Q: What is the target, and where does the binder sit?

A: The target is aminodeoxychorismate lyase. A helical minibinder of 77 residues lies across strands, loops and helices, mostly toward the enzyme's C-terminus. All structures and binding outcomes here are computed predictions, with nothing measured at the bench.

Q: The target's sequence is: MRHSQVPPVTATATNPATAPGHQRKRKGSPVRIWLDGGLRDVDDAHVSVLDHGLTVGDGVFETLKVTDGRPFALTRHIERLARSARGLGLPEPDADEVRRACTAVTEAEPVPLGRLRVTYTGGLAPLGSDRGDSKPTLVVALSEASRRPDSTAAVTVPWTRNERGALAGLKTTSYGENVLALARAHEQDASEALFANTRGRLCEGTGTNVFVVLDGELHTPPLESGCLAGITRALVAEWAGARESDLPLEVLERAEEVFLTSSLRDVQAVHRVDDRELPGAPGPVTLKAMKLFAERSAADVDP

The starting binder is: GPSLDQLIDLYKGAYDRWIAAKRAAENGGDDDQDALRDAKRAEREAFLRVQRRAQADGVSAAELISRFGDFFLKVNQ

Predicted complex (target, then binder):
Amino acid sequence: MRHSQVPPVTATATNPATAPGHQRKRKGSPVRIWLDGGLRDVDDAHVSVLDHGLTVGDGVFETLKVTDGRPFALTRHIERLARSARGLGLPEPDADEVRRACTAVTEAEPVPLGRLRVTYTGGLAPLGSDRGDSKPTLVVALSEASRRPDSTAAVTVPWTRNERGALAGLKTTSYGENVLALARAHEQDASEALFANTRGRLCEGTGTNVFVVLDGELHTPPLESGCLAGITRALVAEWAGARESDLPLEVLERAEEVFLTSSLRDVQAVHRVDDRELPGAPGPVTLKAMKLFAERSAADVDP
Amino acid sequence: GPSLDQLIDLYKGAYDRWIAAKRAAENGGDDDQDALRDAKRAEREAFLRVQRRAQADGVSAAELISRFGDFFLKVNQ
């Protein structure tokens, strides 16, 4: 009786969708990936389909700006990765390994402006929500980024941030609501969607914190609103002099200036919220925040 | 019409008048509140003129910051 063996799926690469030269190659896509203790070519960097990060969203992540090979605020990002991991009940990440991984990836793929993604999951686990005796998976990748416009549009969405949720304040890979909200923003020619929390209070965007100017003063929602403790948010609040203020979502109808903060946006002005124009964006308070962030982040890459 | 640099200088003047009006209104009555509202409107209108000209000239936020010079250092104190 003759044994048969199913050929490997990739035994002959004649499929136009997967053949070299037929795949849509994105400029600046990752070429070298840190995975499980080592640097690998992207084509060899695989995660199991049983990885708990894939099957149930059991993971946390960080996104850092890289300028000329130097990750910005690396120490703060590693500390927040650890806080998010603890909050999700994952084992403590090895901070020295995360730092080595970030260095290895940024040195292997020098780009003038990059997005450095650190992803830390529960690793291999049984199907279902039980972790078992999982060993975490660490993935670090760098892609080239483009400078964002000085201003953008934002929309509000009818969905809420649950400030009472078990994941509030944790940067987990469970990002489906953000993907949905961002798609809605794109349909309205905006790059961001802004959320209220369950009490109707201004909270955050899908991947940004929000700041508003009222009567010449700079405000941002407090962490009790349910927003992420953004690293750019914290630095801008300190350097530009923002107060934390519990504001109704409707403040967006009368704010003199609105801006967004994130690792890749830095400080980005908002020239329109829904159908309301904010002419003259960036306004003077936003422009000052932009100046302060640019100067101080250039002077100290790990503040 | 006025240049971007001239509009920036006009804005700096409007800003200073707004700050002076704020200080006066902290200790004054209804007339000082009216003056504060007028000064705030003038400050916002002057900045709008700066941005409209900057956009027409293709001036980025970074270049506009540079043209303001030490202004933001003084007002951030």

Each trial edits the best binder so far, called the parent. What does Lys40Asn do?

A: Predicted affinity decreases sharply. Lys40, on the binder's second helix, forms a salt bridge with target Glu256. The shorter, neutral asparagine may not reach that partner, though the variant cannot be placed reliably enough to tell.

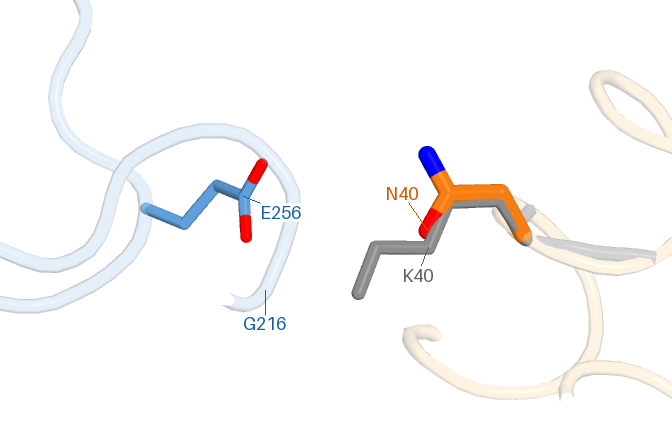
Lys40Asn overlaid on the parent's pose near target Gly216 and Glu256, with the old side chain gray, the new orange and target residues blue. Only one of the repeated predictions is pictured each time, with dashes for its possible hydrogen bonds; the description keeps to bonds found in a majority of the models.

Q: And Gln51Trp, on the same helix?

A: The binder is far less likely to bind, by the model, and has no dependable pose. Gln51 rests against target Gly280 and hydrogen-bonds to the backbone of Pro282. A bulky indole probably cannot reproduce that polar fit.

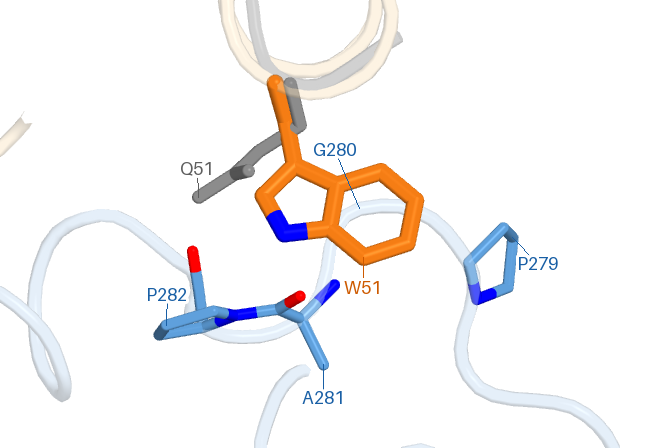
Gln51Trp overlaid on the parent's pose beside target Pro279 through Pro282.

Q: What about Arg44His?

A: It is predicted to destabilize the complex severely, leaving the pose uncertain. Arg44, also on helix 2, forms salt bridges with target Glu256 and Glu257 and touches Pro284. Histidine, shorter and mostly uncharged, seems ill suited to that acidic pair.

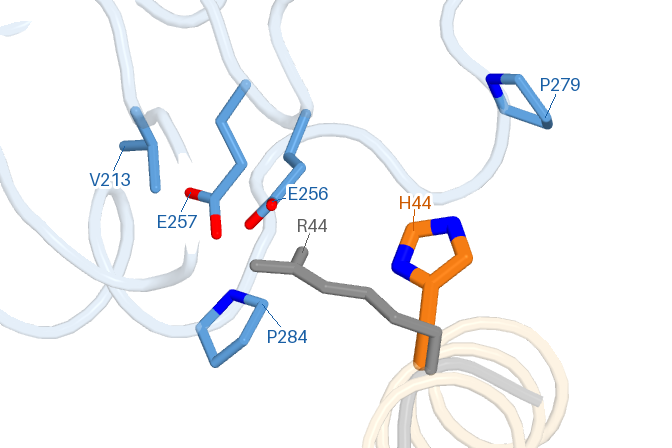
Arg44His overlaid on the parent's pose near target Glu256, Glu257 and Pro284.

Q: How does Asn76Asp fare, in the binder's tail?

A: Predicted affinity increases greatly, and this becomes the parent. Asn76 hydrogen-bonds to target Lys288, whereas aspartate only grazes it. Attraction between opposite charges may help, but these contacts do not explain the gain.

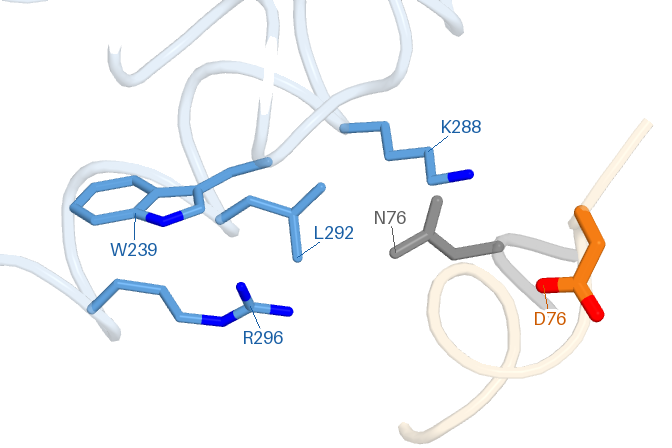
Asn76Asp with target Trp239, Lys288, Leu292 and Arg296.

Q: What happens with Lys40Phe + Arg44Gln?

A: The predicted effect is strongly negative. Both residues lose their salt bridges, and the pose shifts. Phe40 meets target Gly241, Gln44 brushes the surface around Glu217 and Ala240, and binder Val75 leaves target Lys288. Removing both positive charges is a plausible cause, but the edits' shares cannot be separated.

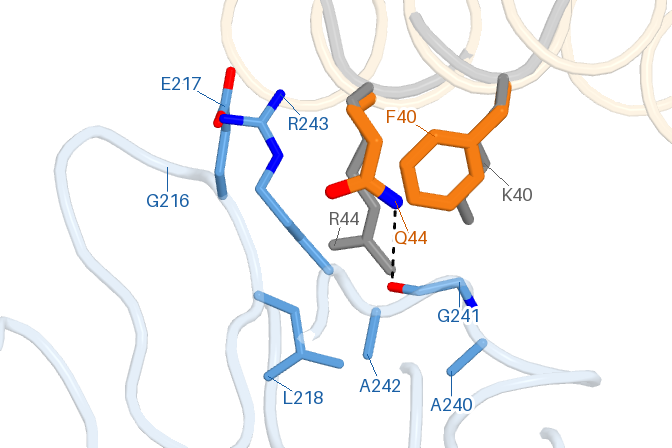
Lys40Phe + Arg44Gln, with the parent overlaid on the new pose, near target Glu217, Ala240 and Gly241.

Q: And Phe72Arg, on helix 4?

A: It is expected to reduce affinity greatly, and no reliable pose emerges. Phe72 lies against target Leu287, Lys288 and Lys291. Leucine and the lysines' hydrocarbon stems offer a greasy surface, which arginine presumably suits poorly while bringing like charges together.

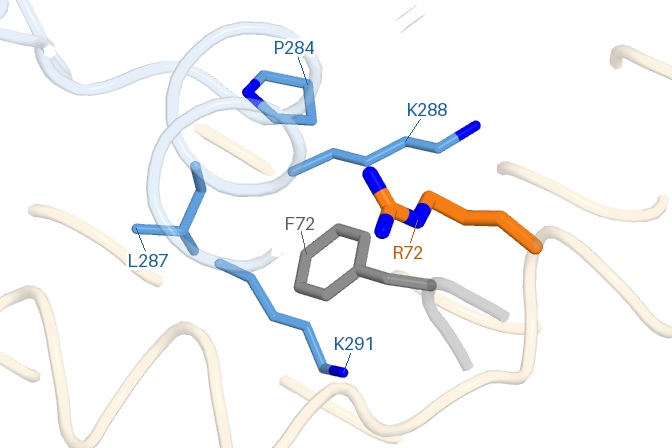
Phe72Arg overlaid on the parent's pose at target Leu287, Lys288 and Lys291.

Q: What of Gly29Asp + Gln51Leu?

A: By the model, this variant is much less likely to bind, and its placement is unresolved. Gly29, in a binder loop, has no lasting target contact. Leucine cannot make Gln51's side-chain hydrogen bond to target Pro282, which makes it the likelier culprit, although neither edit is isolated.

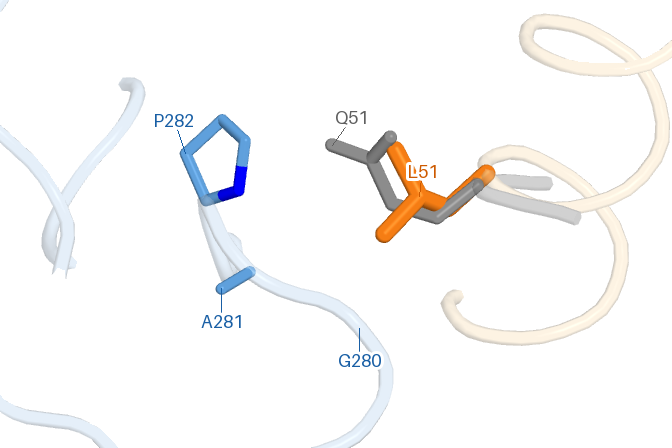
Gln51Leu beside target Gly280, Ala281 and Pro282.

Q: What does Lys40His do?

A: It is predicted to stabilize the complex substantially, and joins Asp76 in the parent. Lysine's salt bridge gives way to a hydrogen bond with target Glu256 and packing against both Glu256 and Asp215. Binder Arg44 trades its Glu256 salt bridge for a bond to that residue's backbone and leaves Pro284. Histidine may benefit from combining a flat ring with hydrogen bonding.

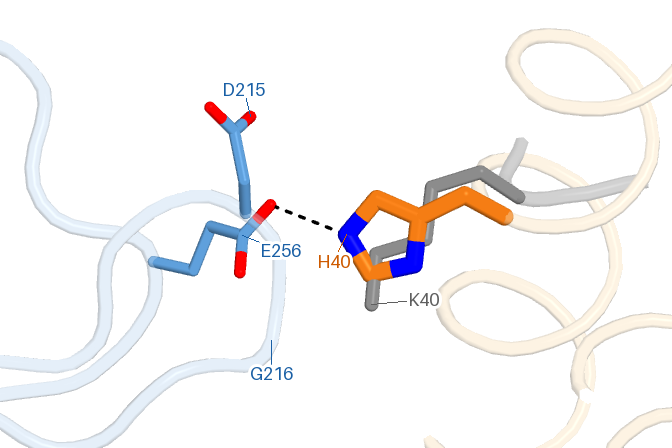
Lys40His with target Asp215, Gly216 and Glu256.

Q: How about Phe72Leu + Asp76Asn?

A: The pair is expected to enhance affinity, and both edits carry forward. Leu72 keeps phenylalanine's partners, target Leu287, Lys288 and Lys291. Asp76, in this parent, has a salt bridge to target Lys288; the restored asparagine instead hydrogen-bonds to the backbones of Ala240 and Gly241 and touches Val285. Binder Leu73 gains a backbone hydrogen bond to target Lys288, and binder Arg44 recovers its original contacts. Neither edit can take the credit alone.

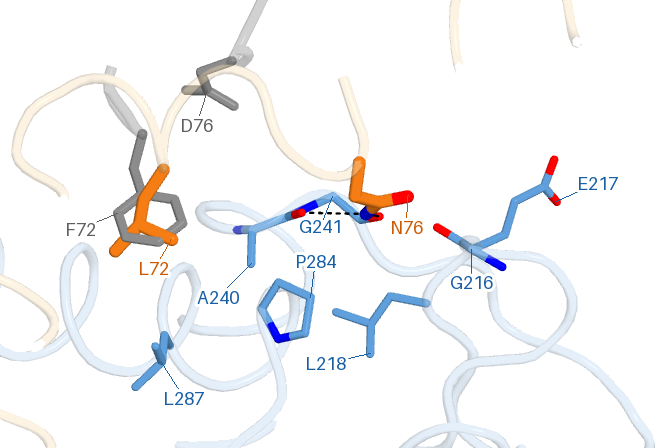
Phe72Leu + Asp76Asn near target Ala240, Gly241, Pro284 and Leu287.

Q: And His40Asn + Arg44Leu?

A: Predicted affinity decreases. Neither new residue keeps a steady hold on the target, whereas His40 engages target Asp215 and Glu256, and Arg44 bridges to Glu256 and Glu257. Abandoning that acidic patch probably accounts for the combined loss.

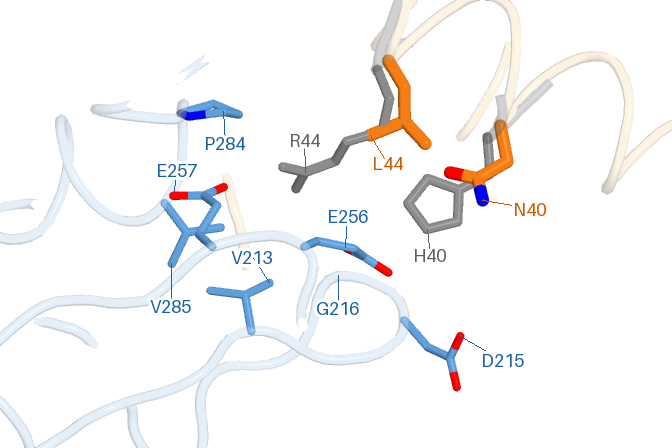
His40Asn + Arg44Leu with target Asp215, Glu256, Glu257 and Pro284.

Q: What does Ser60Val do, in the loop before helix 3?

A: The predicted effect is neutral, so the parent stays. Serine and valine both merely skim target Asp150, suggesting that little depends on this side chain.

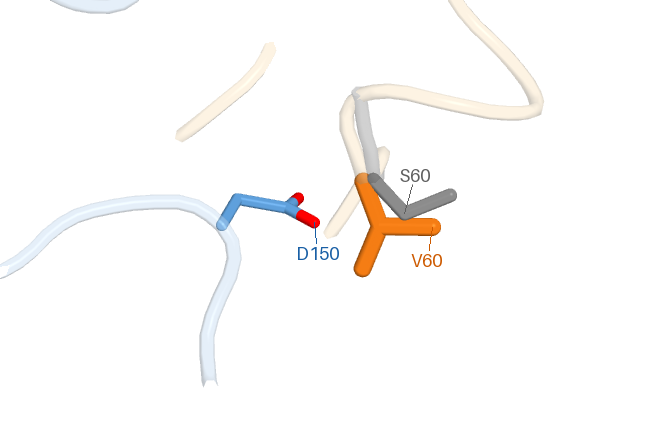
Ser60Val beside target Asp150.

Q: What about Leu72Gln?

A: It is predicted to destabilize the complex greatly. Glutamine keeps contact with target Lys288 but loses Leu287 and Lys291, as might be expected of a polar group on a greasy patch. Farther off, binder Tyr11 leaves target Pro284, and binder His40 leaves target Asp215.

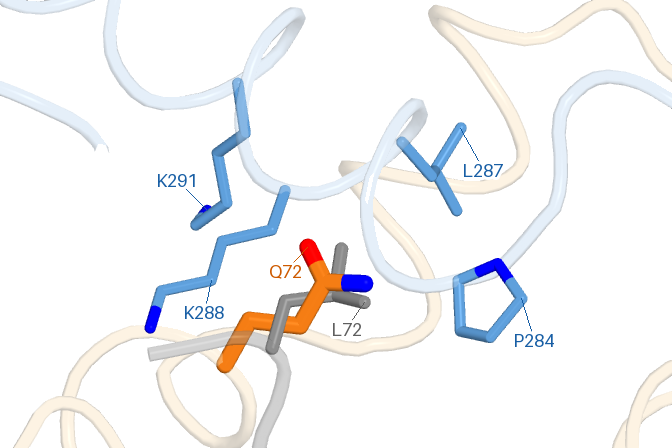
Leu72Gln with target Leu287, Lys288 and Lys291.

Q: And Phe47Leu, on helix 2?

A: The variant is about as likely to bind, by the model, and is not kept. Phenylalanine covers target Gly283, Pro284 and Leu287, while leucine covers Gly280 and Pro284. Binder Trp18 and Lys22 gain contacts with target Asp215 as binder His40 loses its hold, so the changes may cancel.

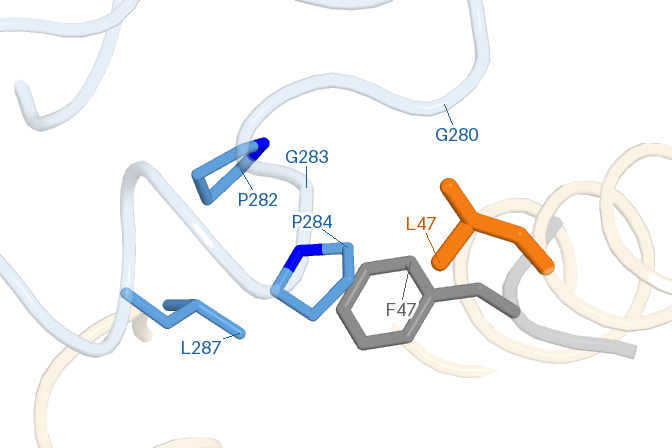
Phe47Leu near target Gly280, Gly283, Pro284 and Leu287.

Q: How does Leu73Arg fare, on helix 4?

A: Predicted affinity is essentially unchanged, and Leu73 stays. The backbone hydrogen bond to target Lys288 survives. Arginine gains a salt bridge with target Glu295, perhaps offset by losing contact with Leu292 and sitting near the positive charge of Lys291.

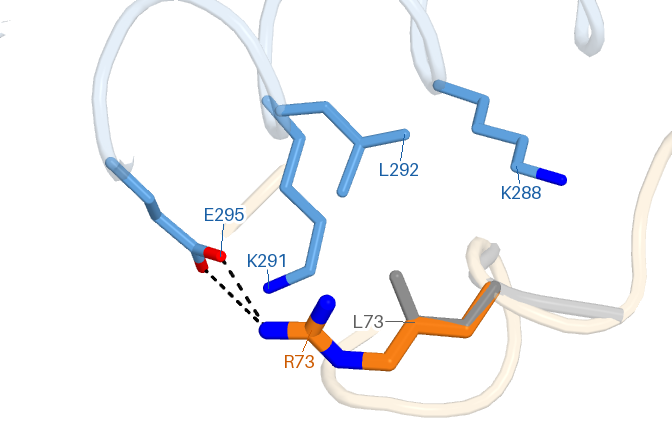
Leu73Arg with target Lys288, Lys291, Leu292 and Glu295.

Q: What about Trp18Tyr, on helix 1?

A: It is expected to leave affinity much the same, so the parent stands. Tryptophan rests on target Gly216, while tyrosine only brushes Gly216 and Asp215. The larger ring appears dispensable.

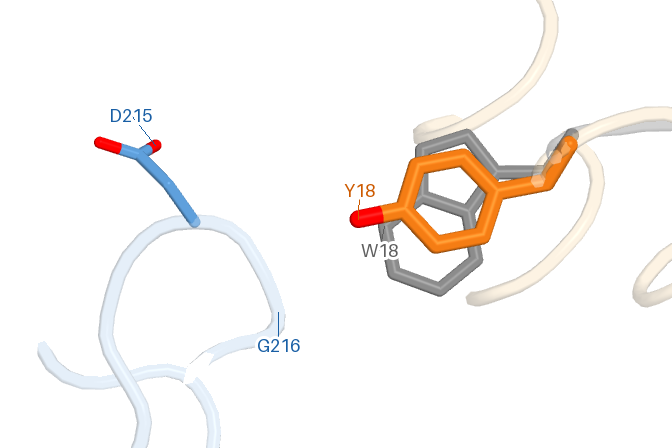
Trp18Tyr beside target Asp215 and Gly216.

Q: And Leu72Glu?

A: Predicted affinity decreases steeply. Like glutamine, glutamate touches target Lys288 but loses Leu287 and Lys291, and binder Arg44 loses its salt bridge to target Glu256. Even beside two lysines, a negative charge apparently cannot replace hydrophobic packing.

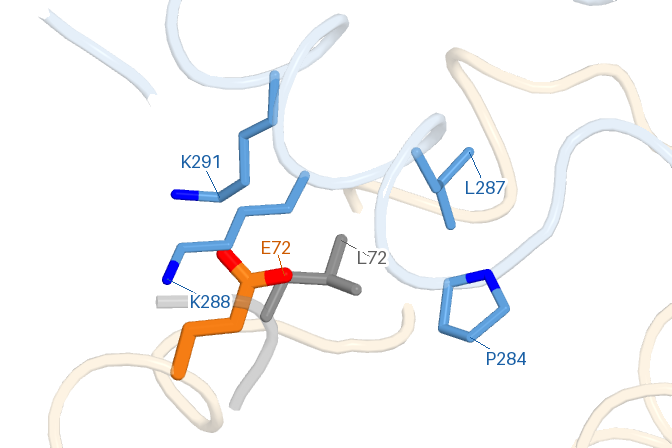
Leu72Glu with target Leu287, Lys288 and Lys291.

Q: Which design ranks highest overall?

A: The one carrying Lys40His + Phe72Leu, with position 76 back at asparagine. By the model, it is far more likely to bind than the start, and its interface is confidently predicted. Its sequence is: GPSLDQLIDLYKGAYDRWIAAKRAAENGGDDDQDALRDAHRAEREAFLRVQRRAQADGVSAAELISRFGDFLLKVNQ

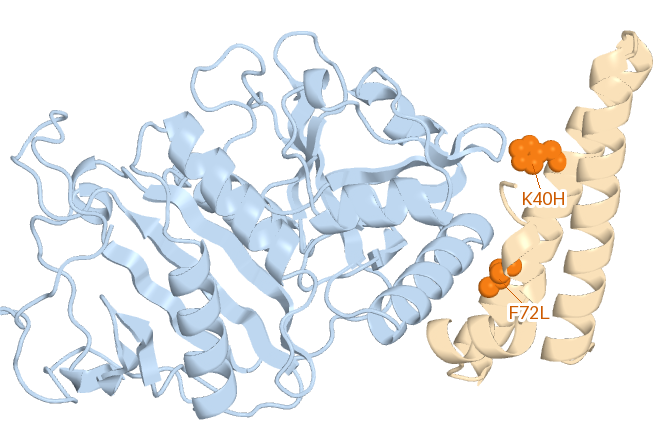
The final complex, with the target pale blue, the binder pale orange and the Lys40His + Phe72Leu side chains as orange spheres.

Q: What does this target want from a binder?

A: The predictions favor polar partners for the target's acidic patch of Asp215, Glu256 and Glu257: histidine at binder position 40 and arginine at 44. They also favor glutamine at 51, bonding to the target's loop backbone, and a hydrophobic residue at 72, leucine or phenylalanine, against target Leu287 and the lysine stems. Binder Leu64, Ile65 and Phe68 share that surface, though no trial varies them.

Binder position 76 seems to depend on context, with aspartate favored in the starting sequence and asparagine present in the top design. Positions 18, 47, 60 and 73 tolerate the one substitution tried at each. The predictions argue against charged or polar residues at 72, asparagine at 40, and replacing Arg44 or Gln51 with side chains that cannot keep their salt bridges or hydrogen bond.